The target is a cyclic nucleotide-binding domain-containing protein from Chloroflexota, possibly just one domain of it. The site lies where helices meet strands, and the binder is a 112-residue nanobody.

Target sequence: MAASPKFRQRYGKSQVIFEEGSIGSEMYLIHSGRVLLSVRRNETEQTPLVVLNPGDFFGEMALVDDSPRSTTAAAVEDDTELIVIDRPRFLFMVRQQPEFALSLMHTLCQRLRDMDKRLSPDGASS

Starting nanobody: EVQLVESGGGLVQAGGSLRLSCVASGISLSLLIMAWYRQPPGNERDWVATIVSRLIIYADSVKGRFTVSRDNAKNTLYLQMNSLEPEDTATYYCWDLLLPIWGQGTLVTVSS

A model of the two together, with the target as the first chain:
């Protein structure tokens, strides 16, 4: 069966999943492949932030607080497959398994710690 | 039709081990957002473990004794149960949080 469930999406190398500033409310879980998150430095240049791997989530801020996309997300390689989680499905998953929410928080906390490290407290980048 | 099928249950002595399998049919599941539950005889279904990506969270009653693993090539989720106790006697179910479907269950009986 070649049927593609609504919540699974496949992307090719360099294909954009969403752009910084756009409106969306879905978050994504990476099933296979990798995703680059970046931000605009200026009208024509992007600053890479992080490459996400299978099992990572992204896009969750827009799902949680309705803010515009804070980054551009693009597939790094062909056959990148994402699981799409919209707000109704997210709320259903949390209601059924509150531990799902803990795992998301754990991931976000780890990302905050990683960002703190890149901003370095040793004064080199102030 | 998408189904989850549990297997590997049976009768085992206290202190023993069993490995349960959960196989998805009908589609290729991610095996990234799933859970194990169990239903002791005459009781409500209890949570055992939740799998979200690389993070696996266990109920306190099984922590250290049960281990979840998966084999994406075989589209299979496993529950390795060690140091089994009579209180672990239950029908064990896997559950897919993305496609909220239940398996049929596999009975584990742990005797003294």
């Amino acid at each position: 069966m070649a049927a593609s469930p609504k919540f699974r999406q496949r992307y090719g190398k360099s294909q954009v999943i969403f752009e910084e500033g756009s409106i969306g409310s879905e978050m994504y879980l990476i099933h296979s492949g990798r995703v680059l998150l970046s931000v605009r430095r200026n009208e024509t240049e992007q600053t890479p932030l992080v490459v996400l791997n299978p099992g990572d989530f992204f896009g969750e801020m827009a799902l949680v607080d309705d803010s515009p996309r804070s980054t551009t997300a693009a597939a790094v390689e062909d056959d990148t497959e994402l699981i799409v989680i919209d707000r109704p499905r997210f709320l259903f998953m949390v209601r059924q398994q509150p531990e799902f929410a803990l795992s998301l928080m754990h991931t976000l906390c780890q990302r905050l710690r990683d960002m703190d490290k890149r901003l370095s407290p040793d004064g080199a980048s102030s | 039709e998408v189904q989850l099928v549990e297997s590997g249950g049976g009768l085992v002595q206290a202190g023993g081990s069993l490995r349960l399998s959960c196989v998805a049919s009908g589609i290729s599941l991610s095996l990234l957002i799933m859970a194990w539950y169990r239903q002791p005889p005459g009781n409500e279904r209890d949570w055992v473990a939740t799998i979200v990506s690389r993070l696996i969270i266990y109920a306190d009653s099984v922590k250290g004794r049960f281990t979840v693993s998966r084999d994406n090539a075989k589209n299979t989720l496993y529950l390795q149960m060690n140091s089994l106790e009579p209180e672990d006697t239950a029908t064990y179910y896997c559950w897919d949080l993305l496609l909220p479907i239940w398996g049929q269950g596999t009975l584990v009986t742990v005797s003294s």

The site's helical part includes M93, Q96, E99, S103 and H106. Beside it are strand residues such as R8, L29, D56 and I83, and the loop residues P54 and Q97.

Nothing here is measured: the structures are computed, and every effect on binding is a model's judgment of the interface. Each trial makes substitutions in the parent sequence, meaning the best nanobody so far, and is compared with it. Numbering runs sequentially along each chain rather than following an antibody scheme.

## Trial 1: position 95

What does W95->F do in CDR3? The tryptophan has no contacts to assign, because the model cannot place the starting nanobody reliably.

The result is a predicted gain, and the variant becomes the parent sequence. F95 only grazes target Q96, which explains little, though the smaller ring may be easier to accommodate.

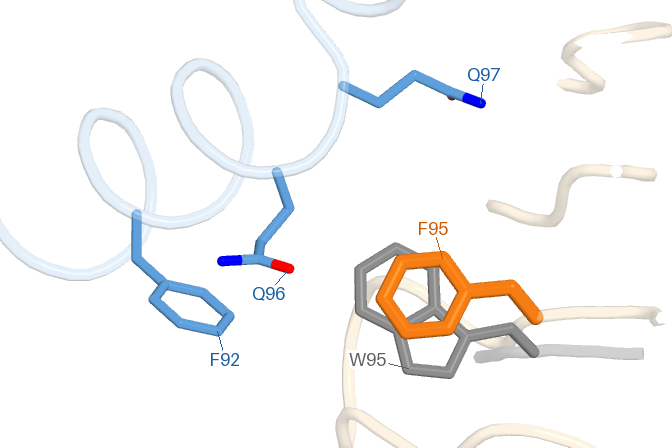
W95->F near target F92, Q96 and Q97, with the old side chain gray, the new one orange and target residues blue. Here and below, any dashes link polar atoms that lie close in one sampled model; the description keeps to bonds found in a majority of the models.

## Trial 2: position 54

What happens with R54->G in CDR2? The arginine forms a salt bridge with target D56 and a hydrogen bond to the backbone of target P54.

The variant is less likely to bind, by the model, which no longer settles on a placement. Glycine has no charge and loosens the loop, so an anchor has probably gone.

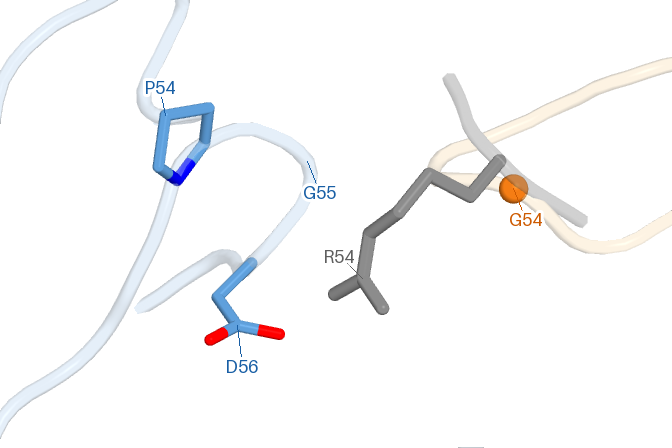
R54->G beside target P54, G55 and D56.

## Trial 3: position 57

How does I57->Y fare? This CDR2 isoleucine rests against target L102 and S103.

The variant is expected to be a stronger binder and is carried forward. Tyrosine keeps those contacts, reaches target E99 and hydrogen-bonds to the S103 backbone. Elsewhere, binder Y37 gains a hydrogen bond to target Q96, while binder L97 leaves target F100. A side chain offering both packing and a polar group seems to suit this partly polar helix.

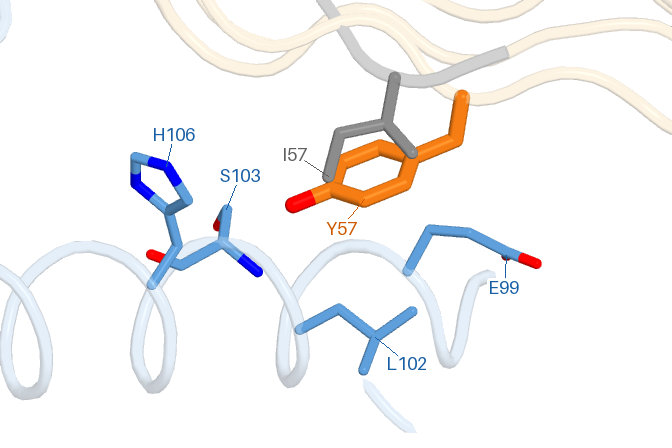
I57->Y against target E99, L102, S103 and H106.

## Trial 4: position 57 again

What about Y57->G? The tyrosine lies across target E99, L102 and S103 and bonds to the S103 backbone.

This is a predicted loss, so Y57 stays. Glycine scarcely reaches E99, and binder L97 slips off target Q96, although binder W47 now meets target Q97. Without a side chain, the position presumably has little hold on the helix.

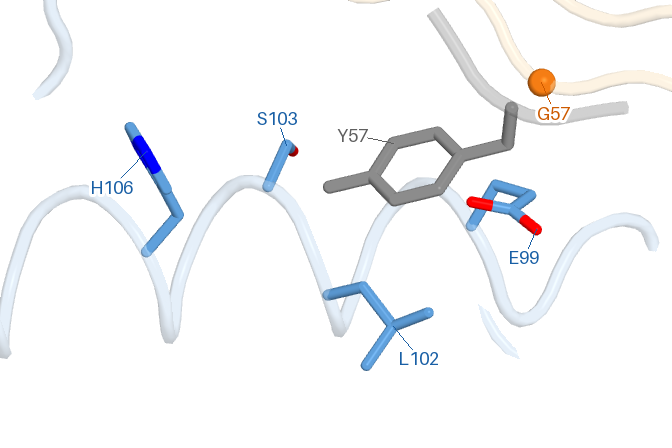
Y57->G with target E99, L102, S103 and H106.

## Trial 5: position 97

How does L97->M change things? This CDR3 leucine nestles against target M93, Q96 and Q97.

The variant is expected to be a weaker binder. Methionine keeps M93 and Q97, but binder positions 37, 95 and 97 all lose their contacts with target Q96. Binder I27 picks up target A3. Leucine's branched tip may seat this region better than a flexible, unbranched chain.

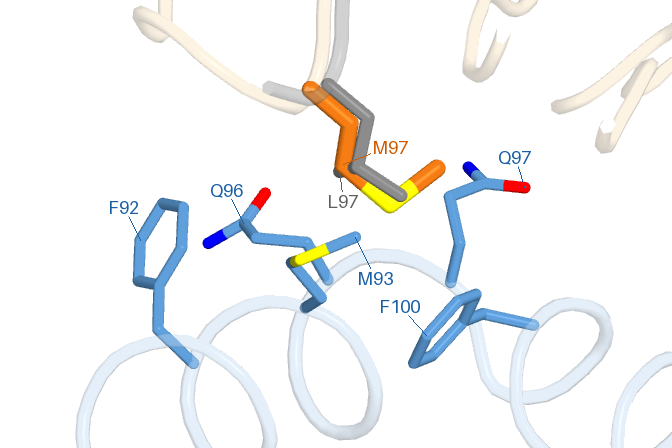
L97->M among target F92, M93, Q96, Q97 and F100.

## Trial 6: positions 95 and 97

What do F95->L and L97->K do together? Both old residues lean on target Q96, and L97 also touches target M93 and Q97.

The predicted loss is large, and the model finds no dependable arrangement for the complex. A charge beside the greasy M93 could be costly, as could losing the ring, but the two effects cannot be separated.

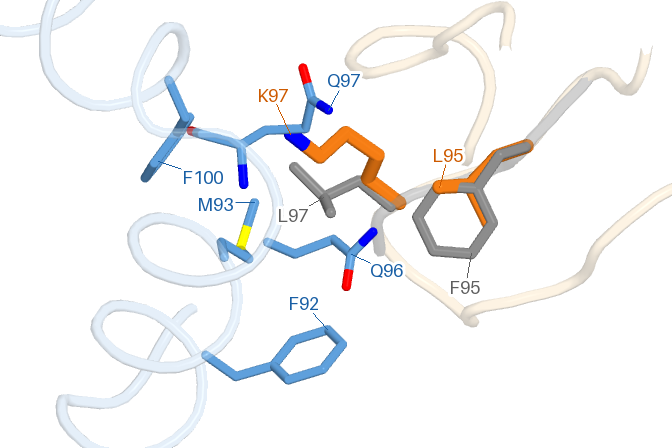
F95->L and L97->K laid onto the parent sequence's pose, near target F92, M93, Q96, Q97 and F100.

## Trial 7: positions 27 and 55

What comes of I27->S with L55->R? In CDR1, I27 just brushes target R8, while L55 in CDR2 sits against target S103 and H106.

The pair is more likely to bind, by the model, and both substitutions enter the parent sequence. S27 still only brushes R8, whereas R55 lies along H106 and hydrogen-bonds to it. That bond is a plausible contributor, though neither change is tested alone.

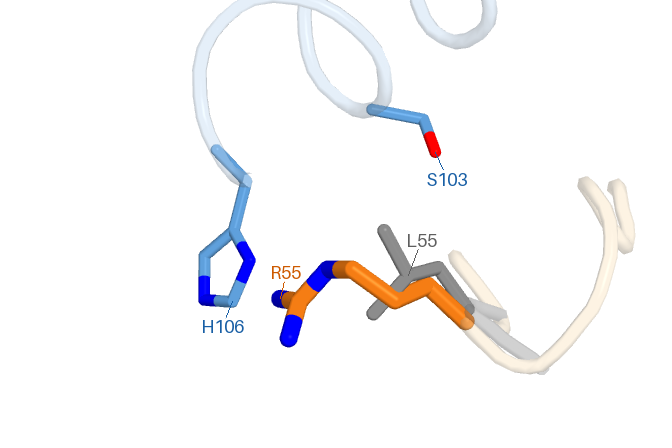
L55->R next to target S103 and H106.

## Trial 8: position 35

Does A35->T matter? This CDR1 alanine makes no consistent contact with the target.

Predicted binding is about the same, and the parent sequence stands. T35 grazes target Q97 and binder L29 settles against target R8 and I83, but binder W47 loses its hydrogen bond to Q97. These shifts may cancel out.

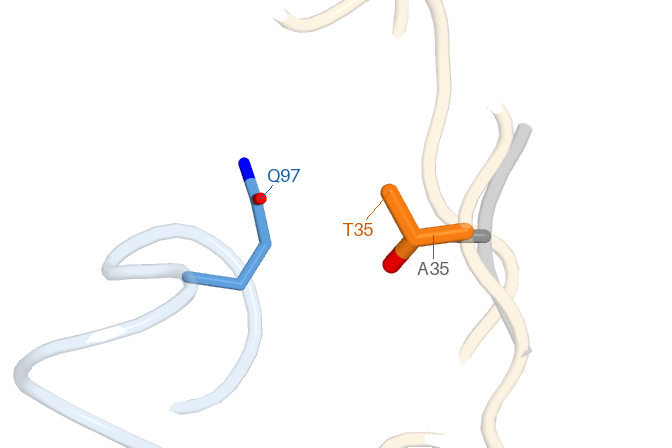
A35->T near target Q97.

## Trial 9: positions 27, 54 and 57

How do S27->I, R54->S and Y57->F combine? S27 is marginally near target R8, R54 holds target P54 and D56, and Y57 covers target E99, L102 and S103.

Together they give a predicted loss. I27 skims target S4, P5 and R8, and S54 finds no lasting partner. F57 keeps the packing but lacks the hydroxyl and the bond to S103. The missing polar interactions are likely causes, in unknown shares.

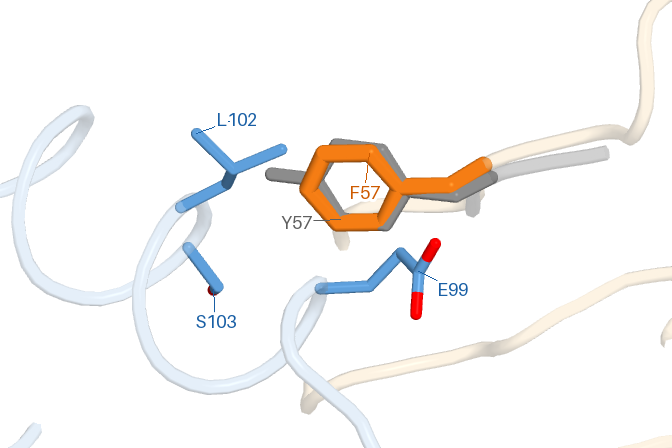
Y57->F against target E99, L102 and S103.

## Trial 10: positions 30, 54 and 57

What follows from S30->V, R54->L and Y57->N? S30 in CDR1 lightly touches target H31 and I83, R54 pairs with target D56, and Y57 spans target E99, L102 and S103.

This variant is expected to be a much weaker binder. V30 fits more closely against H31 and I83, but L54 has no stable contact and N57 retains only E99. Binder Y37 and W47 also lose hydrogen bonds to target Q96 and Q97. The combined losses probably outweigh the extra packing.

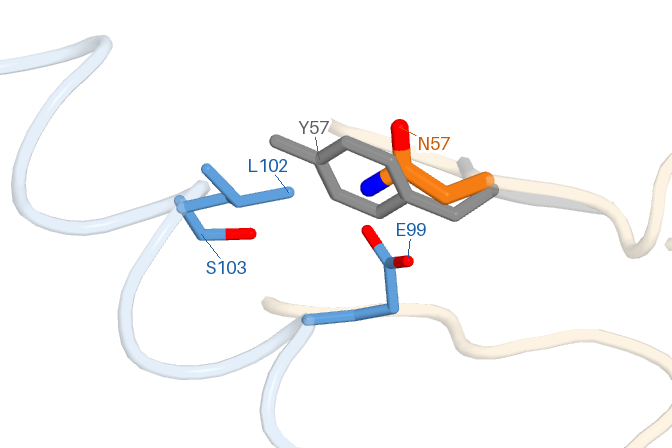
Y57->N with target E99, L102 and S103.

## Trial 11: positions 33 and 98

What is the effect of I33->V and L98->I? I33 in CDR1 contacts target L29, M93 and F100. L98 in CDR3 contacts target I83, I85 and M93, and its backbone hydrogen-bonds to target R89.

The model sees essentially no change in binding, and neither is kept. V33 retains only M93, while I98 keeps I83 and the backbone bond. The thinner contacts do not explain the tie, though this hydrophobic patch may tolerate various aliphatic shapes.

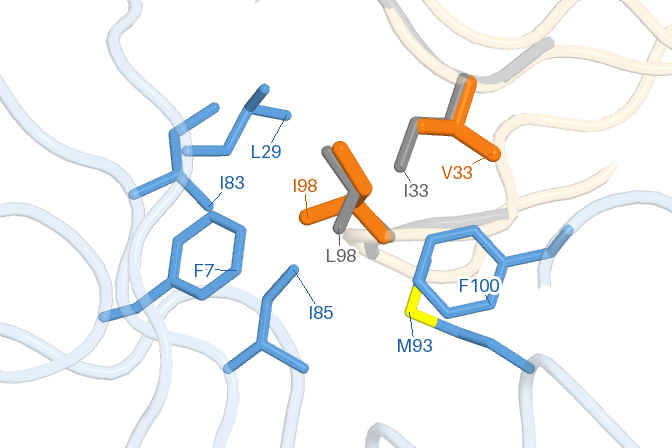
I33->V and L98->I among target F7, L29, I83, I85, M93 and F100.

## Trial 12: positions 50, 54 and 97

Where do T50->N, R54->Y and L97->I lead? T50 in CDR2 hydrogen-bonds to target Q97, R54 grips target P54 and D56, and L97 meets target M93, Q96 and Q97.

The variant is far less likely to bind, by the model. N50 preserves its bond, but Y54 rests on target P54 and G55 without a salt bridge. Binder I97 and Y37 lose target Q96, and binder Y57 loses target E99 and its S103 bond, while binder L98 gains packing with target R89. Several anchors seem to weaken at once, so no single substitution takes the blame.

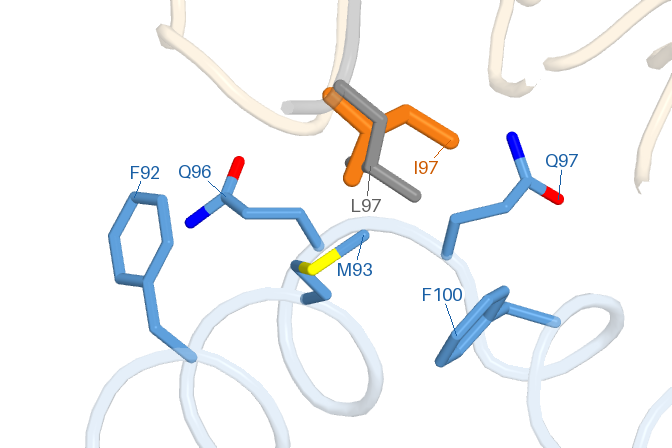
L97->I among target F92, M93, Q96, Q97 and F100.

## Trial 13: position 28

What does S28->F bring to CDR1? The serine hydrogen-bonds to target R8 through its own backbone.

Binding is predicted to stay level, so S28 remains. F28 keeps the bond and lays its ring against R8, while binder L99 loses a backbone bond to target R89. A main-chain interaction can survive a change of side chain, which may explain the tolerance.

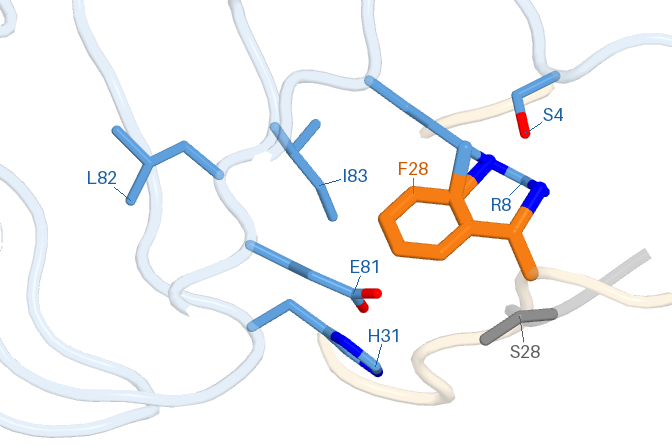
S28->F near target S4, R8, H31, E81, L82 and I83.

## Trial 14: position 32

How does the interface respond to L32->N? This CDR1 leucine presses against target L29 and H31.

It responds with a predicted loss. N32 makes only glancing contact with target L29, I30, P54 and G55, and binder Y37 and F95 let go of target Q96. A polar amide is probably a poor cover for this hydrophobic spot on the strands.

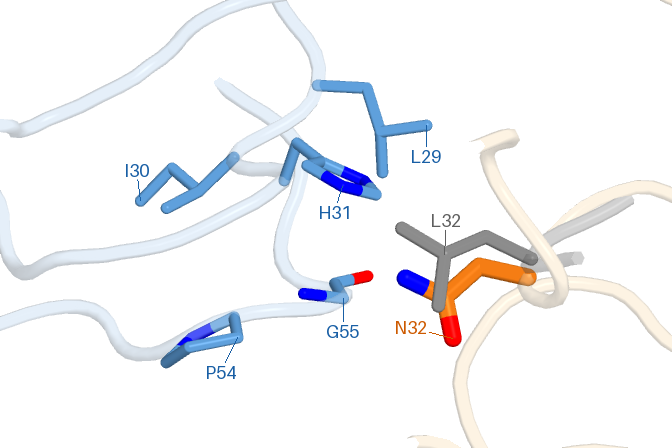
L32->N beside target L29, I30, H31, P54 and G55.

## Trial 15: positions 30, 33 and 35

What do S30->G, I33->V and A35->T do as a set? S30 grazes target H31 and I83, I33 contacts target L29, M93 and F100, and A35 has no regular partner.

The set is expected to make a stronger binder, and all three join the parent sequence. G30 skims H31, V33 keeps M93, T35 brushes target Q97, and binder L29 gains target I83. Yet binder W47, T50 and L97 each lose an interaction with target Q97, so the contacts do not account for the gain. Glycine may let CDR1 settle differently, but it is never tested alone.

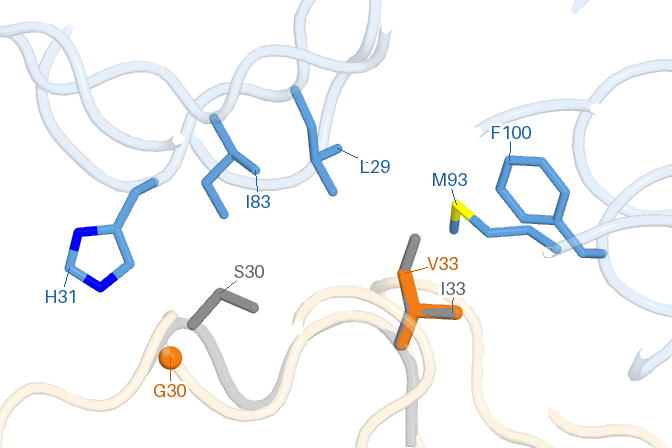
S30->G and I33->V near target L29, H31, I83, M93 and F100.

## Trial 16: another look at position 57

How does Y57->T compare? The tyrosine covers target E99, L102 and S103 and bonds to the S103 backbone.

The prediction is roughly a tie, and Y57 is retained. T57 hydrogen-bonds to E99 instead, while binder T35, T50 and R55 gain packing with target Q97, E99 and S103, respectively. A smaller hydroxyl-bearing residue can apparently serve when its neighbors take up the slack.

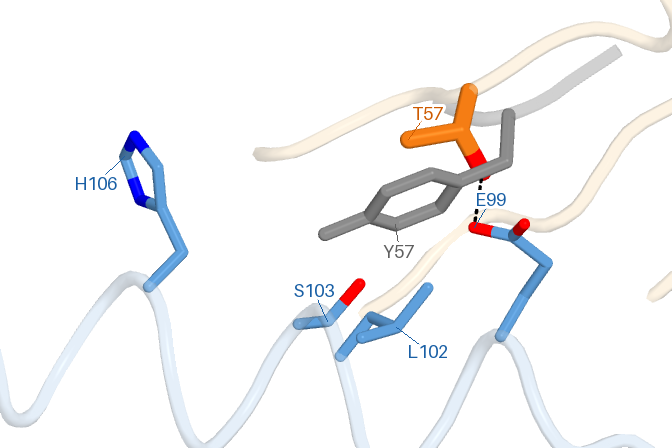
Y57->T with target E99, L102, S103 and H106.

## Trial 17: position 53

What happens with S53->V? This CDR2 serine sits against target G55 and hydrogen-bonds to its backbone.

The model rates the variant less likely to bind, so S53 stays. Valine still touches G55 but has no hydroxyl to bond with. Binder R54 also loses its bond to the target P54 backbone, although binder F95 gains target F92. The serine probably helps hold its neighbor in position.

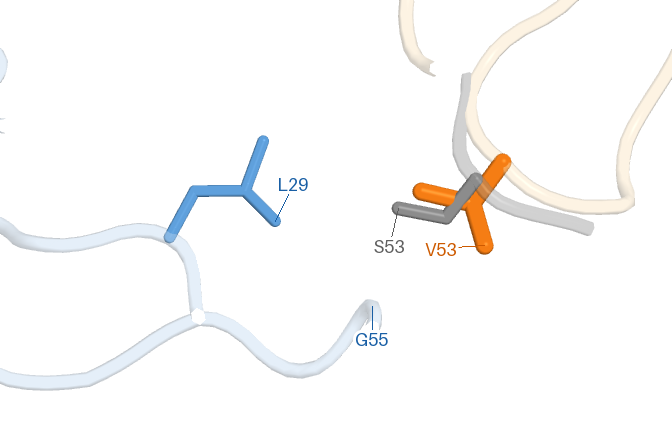
S53->V near target L29 and G55.

## What this target wants

The best design overall comes from trial 15 and carries I27->S, S30->G, I33->V, A35->T, L55->R, I57->Y and W95->F. It is expected to be a much stronger binder than the start, and the model is confident in its interface.

Final nanobody: EVQLVESGGGLVQAGGSLRLSCVASGSSLGLLVMTWYRQPPGNERDWVATIVSRRIYYADSVKGRFTVSRDNAKNTLYLQMNSLEPEDTATYYCFDLLLPIWGQGTLVTVSS

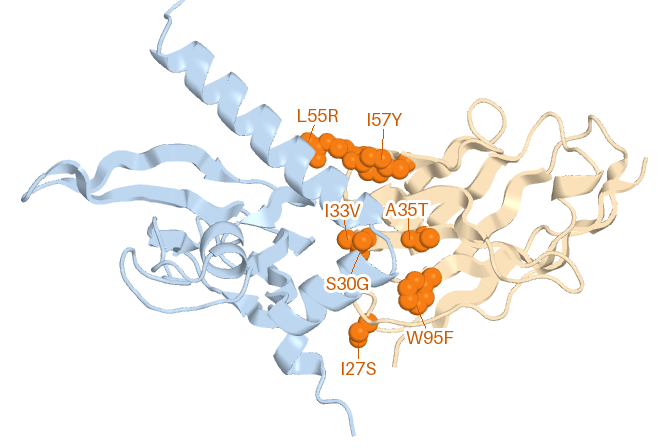
The whole final complex, with the target pale blue, the binder pale orange and side chains that differ from the start as orange spheres.

The predictions favor a polar CDR2. Binder S53 and R54 engage the target's P54 to D56 stretch, and R55 hydrogen-bonds to target S103, H106 and T107. Position 57 does best with a hydroxyl-bearing residue, tyrosine or threonine, against the helix around target E99.

In CDR1 and CDR3, they favor moderately sized hydrophobic side chains: binder L32 on target L29 and H31, binder V33, L97 and L98 around target M93, and binder F95 at target Q96. Framework Y37 adds hydrogen bonds to target Q96 and Q97. Binder positions 27 and 28 hold target R8 through their backbones, and 28 accepts a small or large residue.

The predictions disfavor replacing binder R54 or L97, which accompanies a loss every time, although often alongside other substitutions. They also argue against valine at 53, asparagine at 32, glycine at 57, and changes that pull the binder away from target Q96.